# Mutations in a nanobody directed at the C-CAP domain

The target is the C-CAP/cofactor C-like domain of adenylyl cyclase-associated protein from Schizosaccharomyces pombe.

Target sequence: PPRIELENTKWFVENQVDNHSIVLDSVELNHSVQIFGCSNCTIIIKGKLNTVSMSNCKRTSVVVDTLVAAFDIAKCSNFGCQVMNHVPMIVIDQCDGGSIYLSKSSLSSEVVTSKSTSLNINVPNEEGDYAERAV

Starting nanobody (VHH), numbered sequentially: QVQLQESGGGLVQPGGSLRLSCAASGFTDSNGTMSWVRQAPGEGREWVSSIIIRPNVKYYADSVKGRFTIARDNVKNTLYLLMDSLKSDDTAVYYCARNKDALLMIRPDYWGQGTQVTVSS

Folding the sequences together gives this model.
């Protein structure tokens, strides 16, 4: 069943369909977000928090500011991920199709992939455009 | 046919203010992102500010936070950039851009022609 709720320190964003109005703007440093089973959604997470995991999603985009630990993406297709400030690590596993847009302050982010295809890592260049980075 | 048309640029003294407008026409969807991007002579493009149309979330580059305000009039389908406390470093051509993706700062699908802002004493 669809839900968006906080239980203790974990936000659950589950089974959303065609929802482009999802904003988590009251996250805290010790919070984590679990995105599961979403289709054709936009999820915006404002603020600084520990981790975000996204699994079993398709045509779903996530925008984050800062993560302390990692952004895990698993079993997703045609996903979008944009880092506005900083994420130290992005782990992508069993995904088909996805674009990741890093910020200037996150050019050194570690991106680890396994069992995935059609991934594009985009970084800002001196021209002010996004250029593809090798995975 | 899709069009973005900027206006409101001009010459202004340091510490002054300007309001840029971007009239958008020909768009049929309510998703995506609108952005202001600027380019000074001989420099690369610099992202300034963006608004994700739905759910109306705003972002600013560190260099303009607290001085610039992005706003959108849904009825007129017009994007604004209110610029206060202008500095010589703000001198550039300011472009309005739009993409269909909800992601920010990606390669825009549409660009305006730009409007010149010059901050000079």
């Amino acid at each position: 069943p669809p839900r968006i709720e906080l239980e203790n320190t974990k936000w659950f964003v589950e089974n959303q369909v065609d929802n482009h109005s999802i904003v988590l703007d009251s996250v805290e440093l010790n919070h984590s977000v679990q995105i599961f089973g979403c289709s054709n959604c936009t999820i915006i997470i404002k603020g600084k928090l520990n981790t975000v995991s996204m699994s079993n999603c398709k045509r779903t985009s996530v925008v984050v500011d800062t993560l302390v630990a990692a952004f895990d993406i698993a079993k997703c297709s045609n996903f979008g991920c944009q880092v506005m400030n900083h994420v130290p690590m992005i782990v992508i596993d069993q995904c088909d199709g996805g674009s990741i847009y890093l910020s200037k302050s996150s050019l050194s982010s570690e991106v680890v992939t396994s069992k995935s295809t059609s991934l594009n890592i985009n970084v800002p260049n001196e021209e002010g455009d996004y250029a593809e980075r090798a995975v | 046919q899709v069009q973005l048309q900027e206006s409101g640029g001009g010459l202004v003294q340091p510490g002054g203010s300007l309001r840029l407008s971007c009239a958008a026409s020909g768009f049929t969807d309510s998703n995506g992102t609108m952005s202001w991007v600027r380019q000074a002579p001989g420099e690369g493009r610099e992202w300034v500010s963006s608004i994700i149309i739905r759910p109306n979330v705003k972002y600013y580059a560190d260099s303009v936070k607290g001085r610039f305000t992005i706003a959108r009039d849904n009825v007129k389908n017009t994007l604004y950039l209110l610029m206060d406390s202008l500095k010589s470093d703000d001198t550039a051509v300011y472009y309005c851009a739009r993409n269909k993706d909800a992601l920010l700062m990606i390669r825009p699908d549409y660009w305006g022609q730009g409007t010149q802002v010059t901050v000079s004493s």

Structures and effects are computed, not measured, with each effect resting on how a structure prediction model scores the interface.

Trial 1. With A102V and I106F in the binder's CDR3, the modelled interface improves, and both are kept. I106 lies against target Y101, whereas F106 reaches target Q82, M84 and Y130. Position 102 largely loses contact with target T42. The broader aromatic surface may explain the gain, but neither mutation is tested alone.

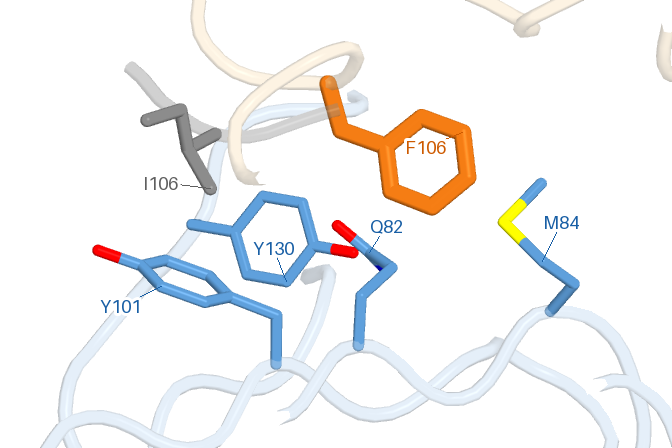
I106F near target Q82, M84, Y101 and Y130, with the old side chain gray, the new one orange and target residues blue. Throughout, dashed lines are the polar contacts of just the one model drawn; a bond that most other predictions lack is treated as absent in the text.

Trial 2. M105L and R107F in CDR3 lower predicted affinity and are discarded. L105 retains target M84 and adds packing and a backbone hydrogen bond with target Q82. R107 only grazes target Y101 and N122, while F107 rests on target G128, D129 and Y130. Binder V57 loses target V23. That loss, or a nonpolar ring beside an aspartate, may outweigh the additions.

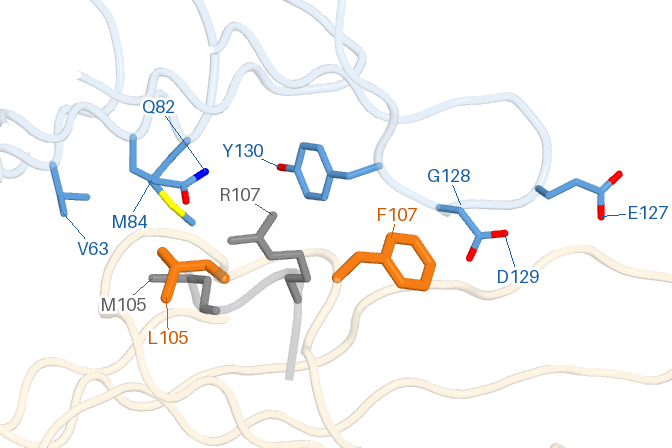
R107F and M105L with target Q82, M84, G128, D129 and Y130.

Trial 3. F106L leaves the score essentially unchanged, so F106 stays. Leucine contacts target Y101 in place of Q82, M84 and Y130. Binder L104 picks up target Q82 and M84, suggesting that a neighbor in the loop can compensate for the missing ring.

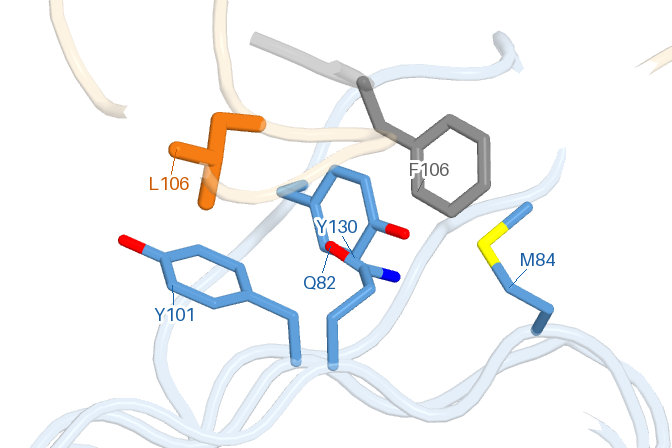
F106L with target Q82, M84, Y101 and Y130.

Trial 4. The CDR3 pair L103M and R107L scores about level with the running best and is not adopted. M103 covers target S61, G80, C81 and Q82 as leucine does, and adds target V63. L107 settles against target Y101 and Y130, replacing a barely engaged arginine. Flexible nonpolar side chains appear tolerated at both sites, although the added contacts bring no net benefit.

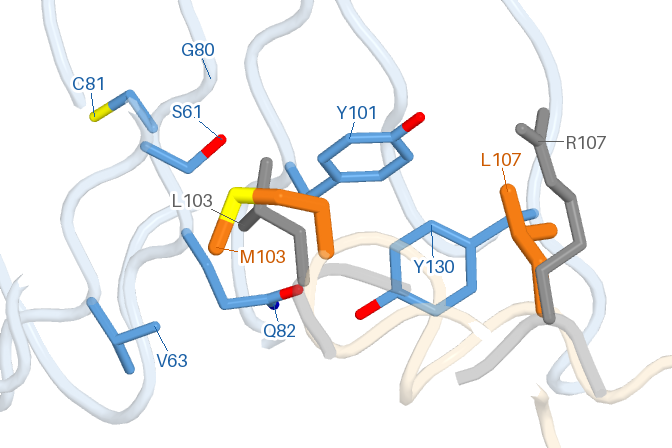
L103M and R107L with target S61, V63, G80, C81, Q82, Y101 and Y130.

Trial 5. M105I greatly improves the modelled interface and becomes the running best. Methionine touches target M84; isoleucine keeps that contact and adds packing and a backbone hydrogen bond with target Q82. In CDR2, Y59 gains a hydrogen bond to the backbone of target I45 and contacts with target V63 and D65. Binder R45 gives up its salt bridge to target D129, and binder K58 its backbone hydrogen bond to target K46. Leucine makes similar local contacts in trial 2, so the advantage may come from β-branched isoleucine restraining CDR3 and seating the binder differently.

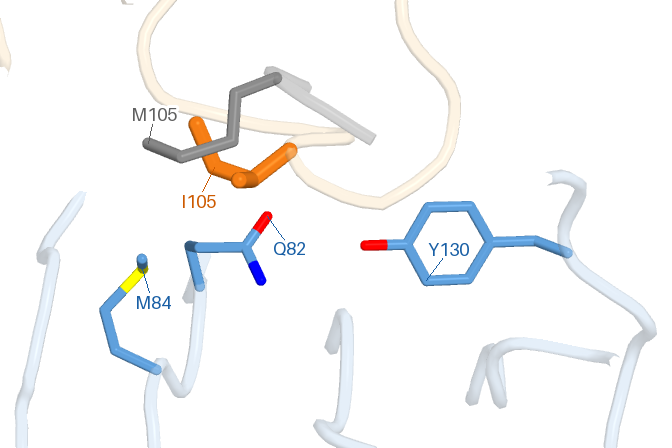
M105I with target Q82, M84 and Y130.

Trial 6. Y59I with F106L is inferior by the score and is dropped. Y59 spans target K46, V63, D65 and M84 and hydrogen-bonds to target I45, but I59, lacking both ring and hydroxyl, keeps only M84. L106 remains well packed, its backbone hydrogen bond moving from target Y130 to Q82. Tyrosine loss is the likelier cause, although F106L is known to be neutral only in an earlier design.

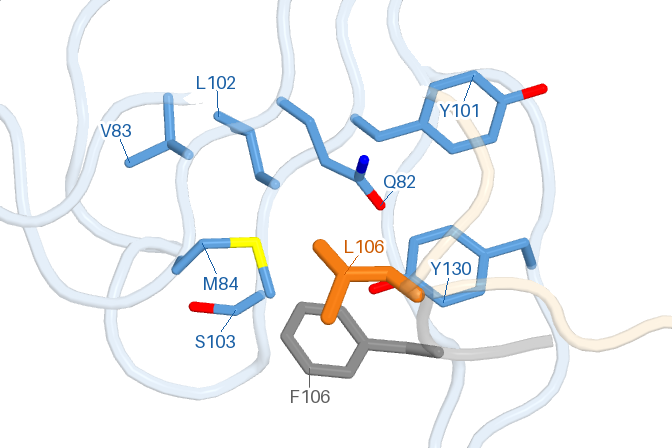
F106L with target Q82, M84, Y101, S103 and Y130.

Trial 7. Predicted affinity is much lower with I53L, P55T and K58P in CDR2, and the set is rejected. Position 53 has no stable target contact in either form. T55 adds target S21 to proline's contacts with target V23 and I44. P58 forms a backbone hydrogen bond to target K46, which lysine only brushes. Binder Y59 loses its bond to target I45, and binder Y60 its backbone bond to target N85, suggesting that this segment is unseated.

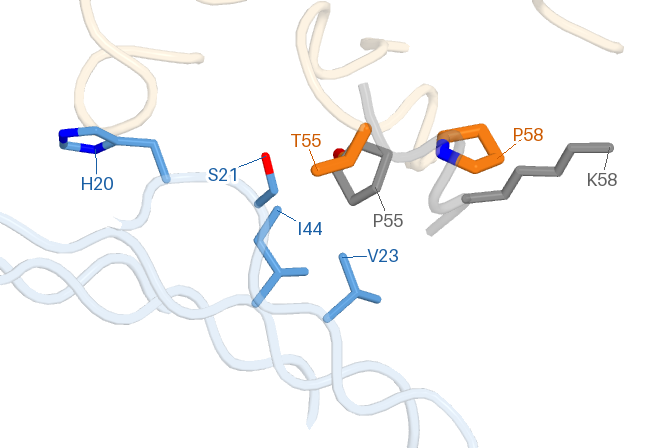
P55T and K58P with target H20, S21, V23 and I44.

Trial 8. I52L in CDR2 and L103V in CDR3 make the modelled interface deteriorate sharply, and neither is kept. Position 52 still meets target I44. The shorter V103 holds target S61, G80, C81 and Q82 but no longer reaches Y101. The binder shifts, separating its W47 from target M84 and breaking its Y59 bond to target I45. Lost reach at 103 or altered branching at 52 could be responsible.

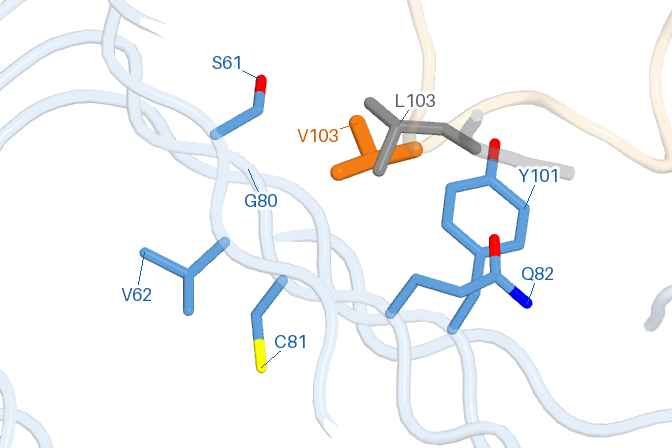
L103V with target S61, G80, C81, Q82 and Y101.

Trial 9. K58P combined with I105F is far inferior by the score, so the running best stands. F105 keeps target M84 but loses isoleucine's packing and backbone bond with target Q82. P58 again bonds to target K46, the binder moves, and its Y59 releases target I45 and D65. The ring may fit poorly, but its effect cannot be separated from the proline's.

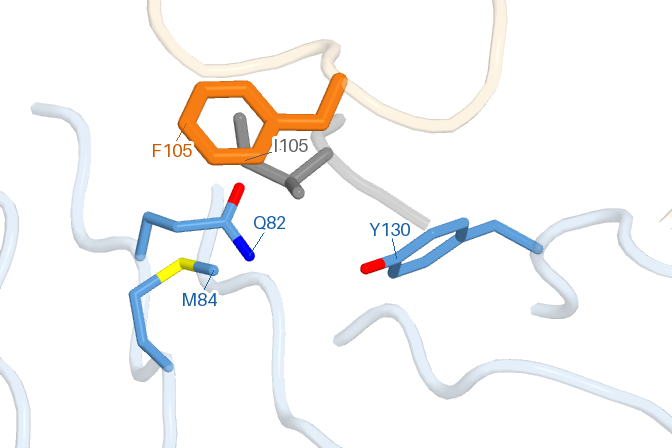
I105F with target Q82, M84 and Y130.

Trial 10. Y59E and the CDR3 mutation P108S give much lower predicted affinity and are discarded. Beforehand, Y59 is extensively engaged, while P108 hardly meets target G128. The mutant cannot be placed reliably on the target, so its contacts offer no explanation. Replacing an aromatic ring with a negative charge near target D65 is plausibly costly.

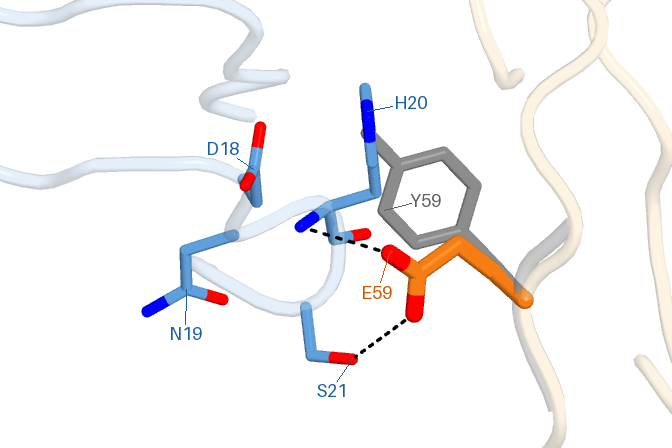
Y59E, with the old binder overlaid on the new pose, near target D18, N19, H20 and S21.

Trial 11. On K58P alone, the modelled interface deteriorates greatly, and the running best is unchanged. A marginal contact with target K46 again becomes a backbone hydrogen bond. Binder I52 and V57 lose target I44 and V23, respectively, and binder Y59 loses its bond to target I45. Proline's constrained backbone probably misaligns CDR2 in this sequence, which could also account for trials 7 and 9.

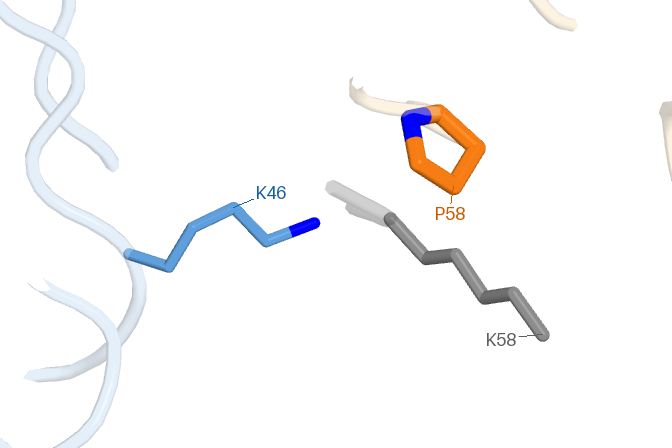
K58P with target K46.

Trial 12. Together, L103H, I105Q and F106L are far inferior by the score and are not retained. H103 hydrogen-bonds to target Y101 but leaves target S61, G80, C81 and Q82. Q105 moves from target Q82 and M84 to Y101 and Y130, and L106 abandons phenylalanine's site for target G128 and D129. The whole binder shifts, consistent with polar side chains being poor substitutes for the nonpolar anchors of CDR3.

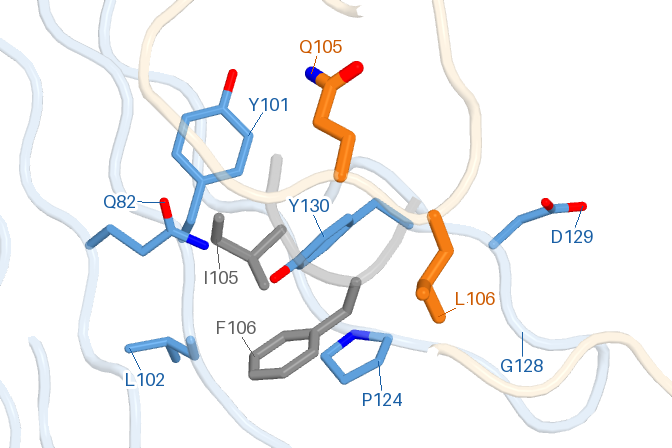
F106L and I105Q with target Q82, Y101, G128, D129 and Y130.

Trial 13. P55V with K58P raises predicted affinity, and both enter the running best. V55 adds target S21 to the existing V23 and I44 contacts. P58 now packs against target K46 without the backbone bond, binder I52 gains target V63, and binder Y59 keeps its hydrogen bond. Comparison with trial 11 shows that P55V rescues the K58P design, perhaps because removing one proline lets the loop accommodate another. Threonine, accompanied by I53L in trial 7, gives no such rescue.

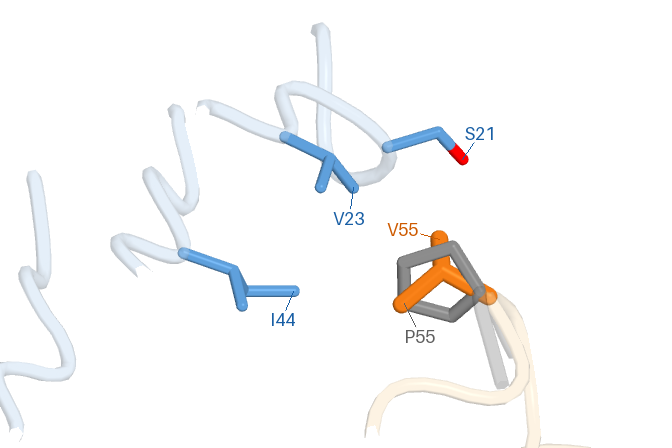
P55V with target S21, V23 and I44.

Trial 14. S30D and T33A in CDR1, with N99S in CDR3, are superior by the score and carried forward. None of these positions contacts the target steadily, before or after. Target Q82 gains packing from binder F106 while losing that of I105 and the backbone bond from L104. The contacts do not explain the improvement; an indirect effect on loop shape is possible.

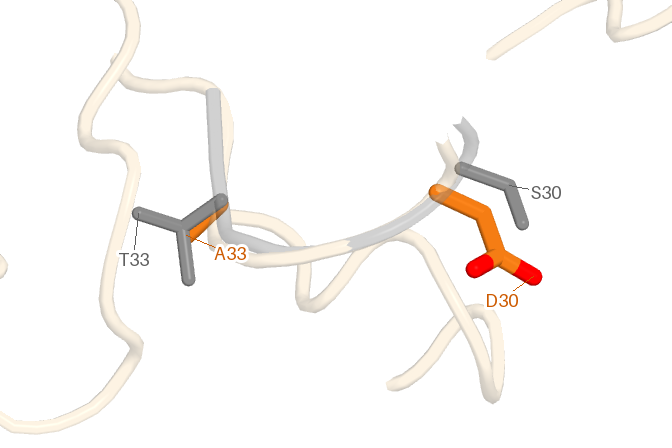
S30D and T33A, with no target residue close enough to be drawn.

Trial 15. Reversion by V102A makes little difference to predicted affinity, and valine remains. Alanine mostly withdraws from target V63, while binder K65 gains a salt bridge to target D65 and binder I105 regains target Q82. Valine's extra bulk seems dispensable here.

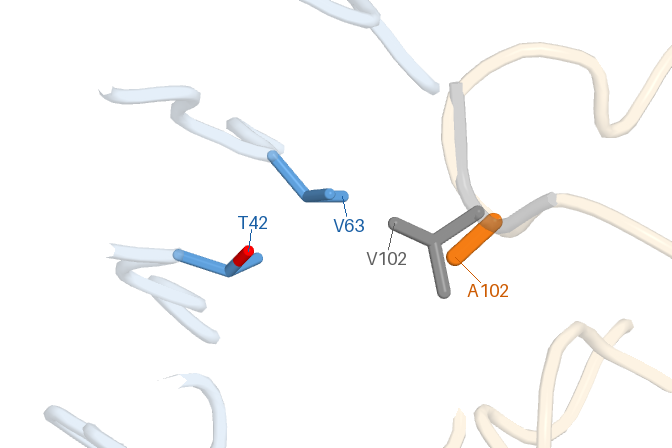
V102A with target T42 and V63.

Trial 16. After I53L, V55T and N56G in CDR2, the modelled interface is about as good as before, and the mutations are not adopted. Positions 53 and 56 still lack steady target contacts. T55 keeps target V23 but loses S21 and I44, while binder R54 picks up target S21. L53, T55 and P58 also occur together in trial 7, so their tolerance here may depend on flexible G56 or on the trial 14 mutations.

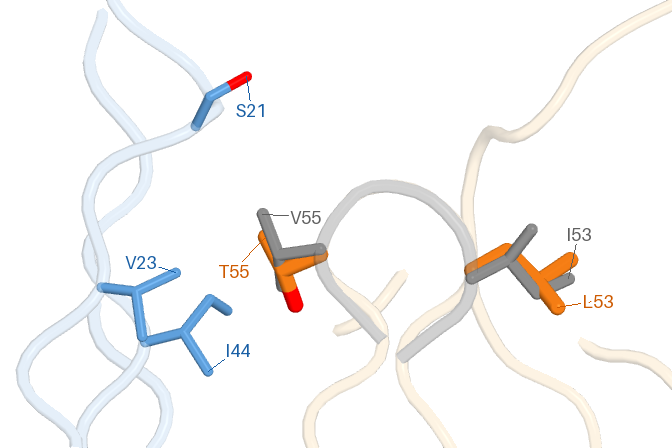
V55T and I53L with target S21, V23 and I44.

The overall best design comes from trial 14 and carries S30D, T33A, P55V, K58P, N99S, A102V, M105I and I106F. It is far superior to the starting nanobody by the score, and its interface is predicted with confidence.

Final sequence: QVQLQESGGGLVQPGGSLRLSCAASGFTDDNGAMSWVRQAPGEGREWVSSIIIRVNVPYYADSVKGRFTIARDNVKNTLYLLMDSLKSDDTAVYYCARSKDVLLIFRPDYWGQGTQVTVSS

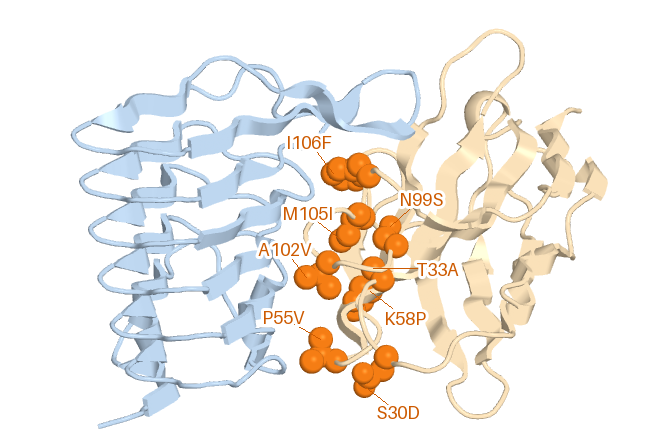
The final complex, with the target pale blue, the binder pale orange and side chains that differ from the start as orange spheres.

The predictions favor a nonpolar CDR3 stretch laid across the target's strands. Binder position 103 suits leucine or methionine against target S61 and G80 to Q82. Isoleucine at 105, beside target M84, gives the clearest single gain. Phenylalanine at 106 spans target Q82, M84, P124 and Y130, although leucine is comparable in an earlier design. Binder L104 adds packing on target Y101 and Y130, and binder R107 pairs with target D129.

In CDR2, the predictions favor tyrosine at 59, which combines broad packing with a hydrogen bond to the target I45 backbone. Aliphatic residues at 52, 55 and 57 cover the patch formed by target V23 and I44. From the framework, W47 rests on target M84 and the Y60 backbone bonds to target N85.

Proline at binder position 58 is disfavored while P55 remains, and is part of a gain only alongside P55V. Shorter or polar residues at 103, aromatic or polar residues at 105, and replacement of Y59 also appear best avoided, though that evidence comes entirely from combined mutations.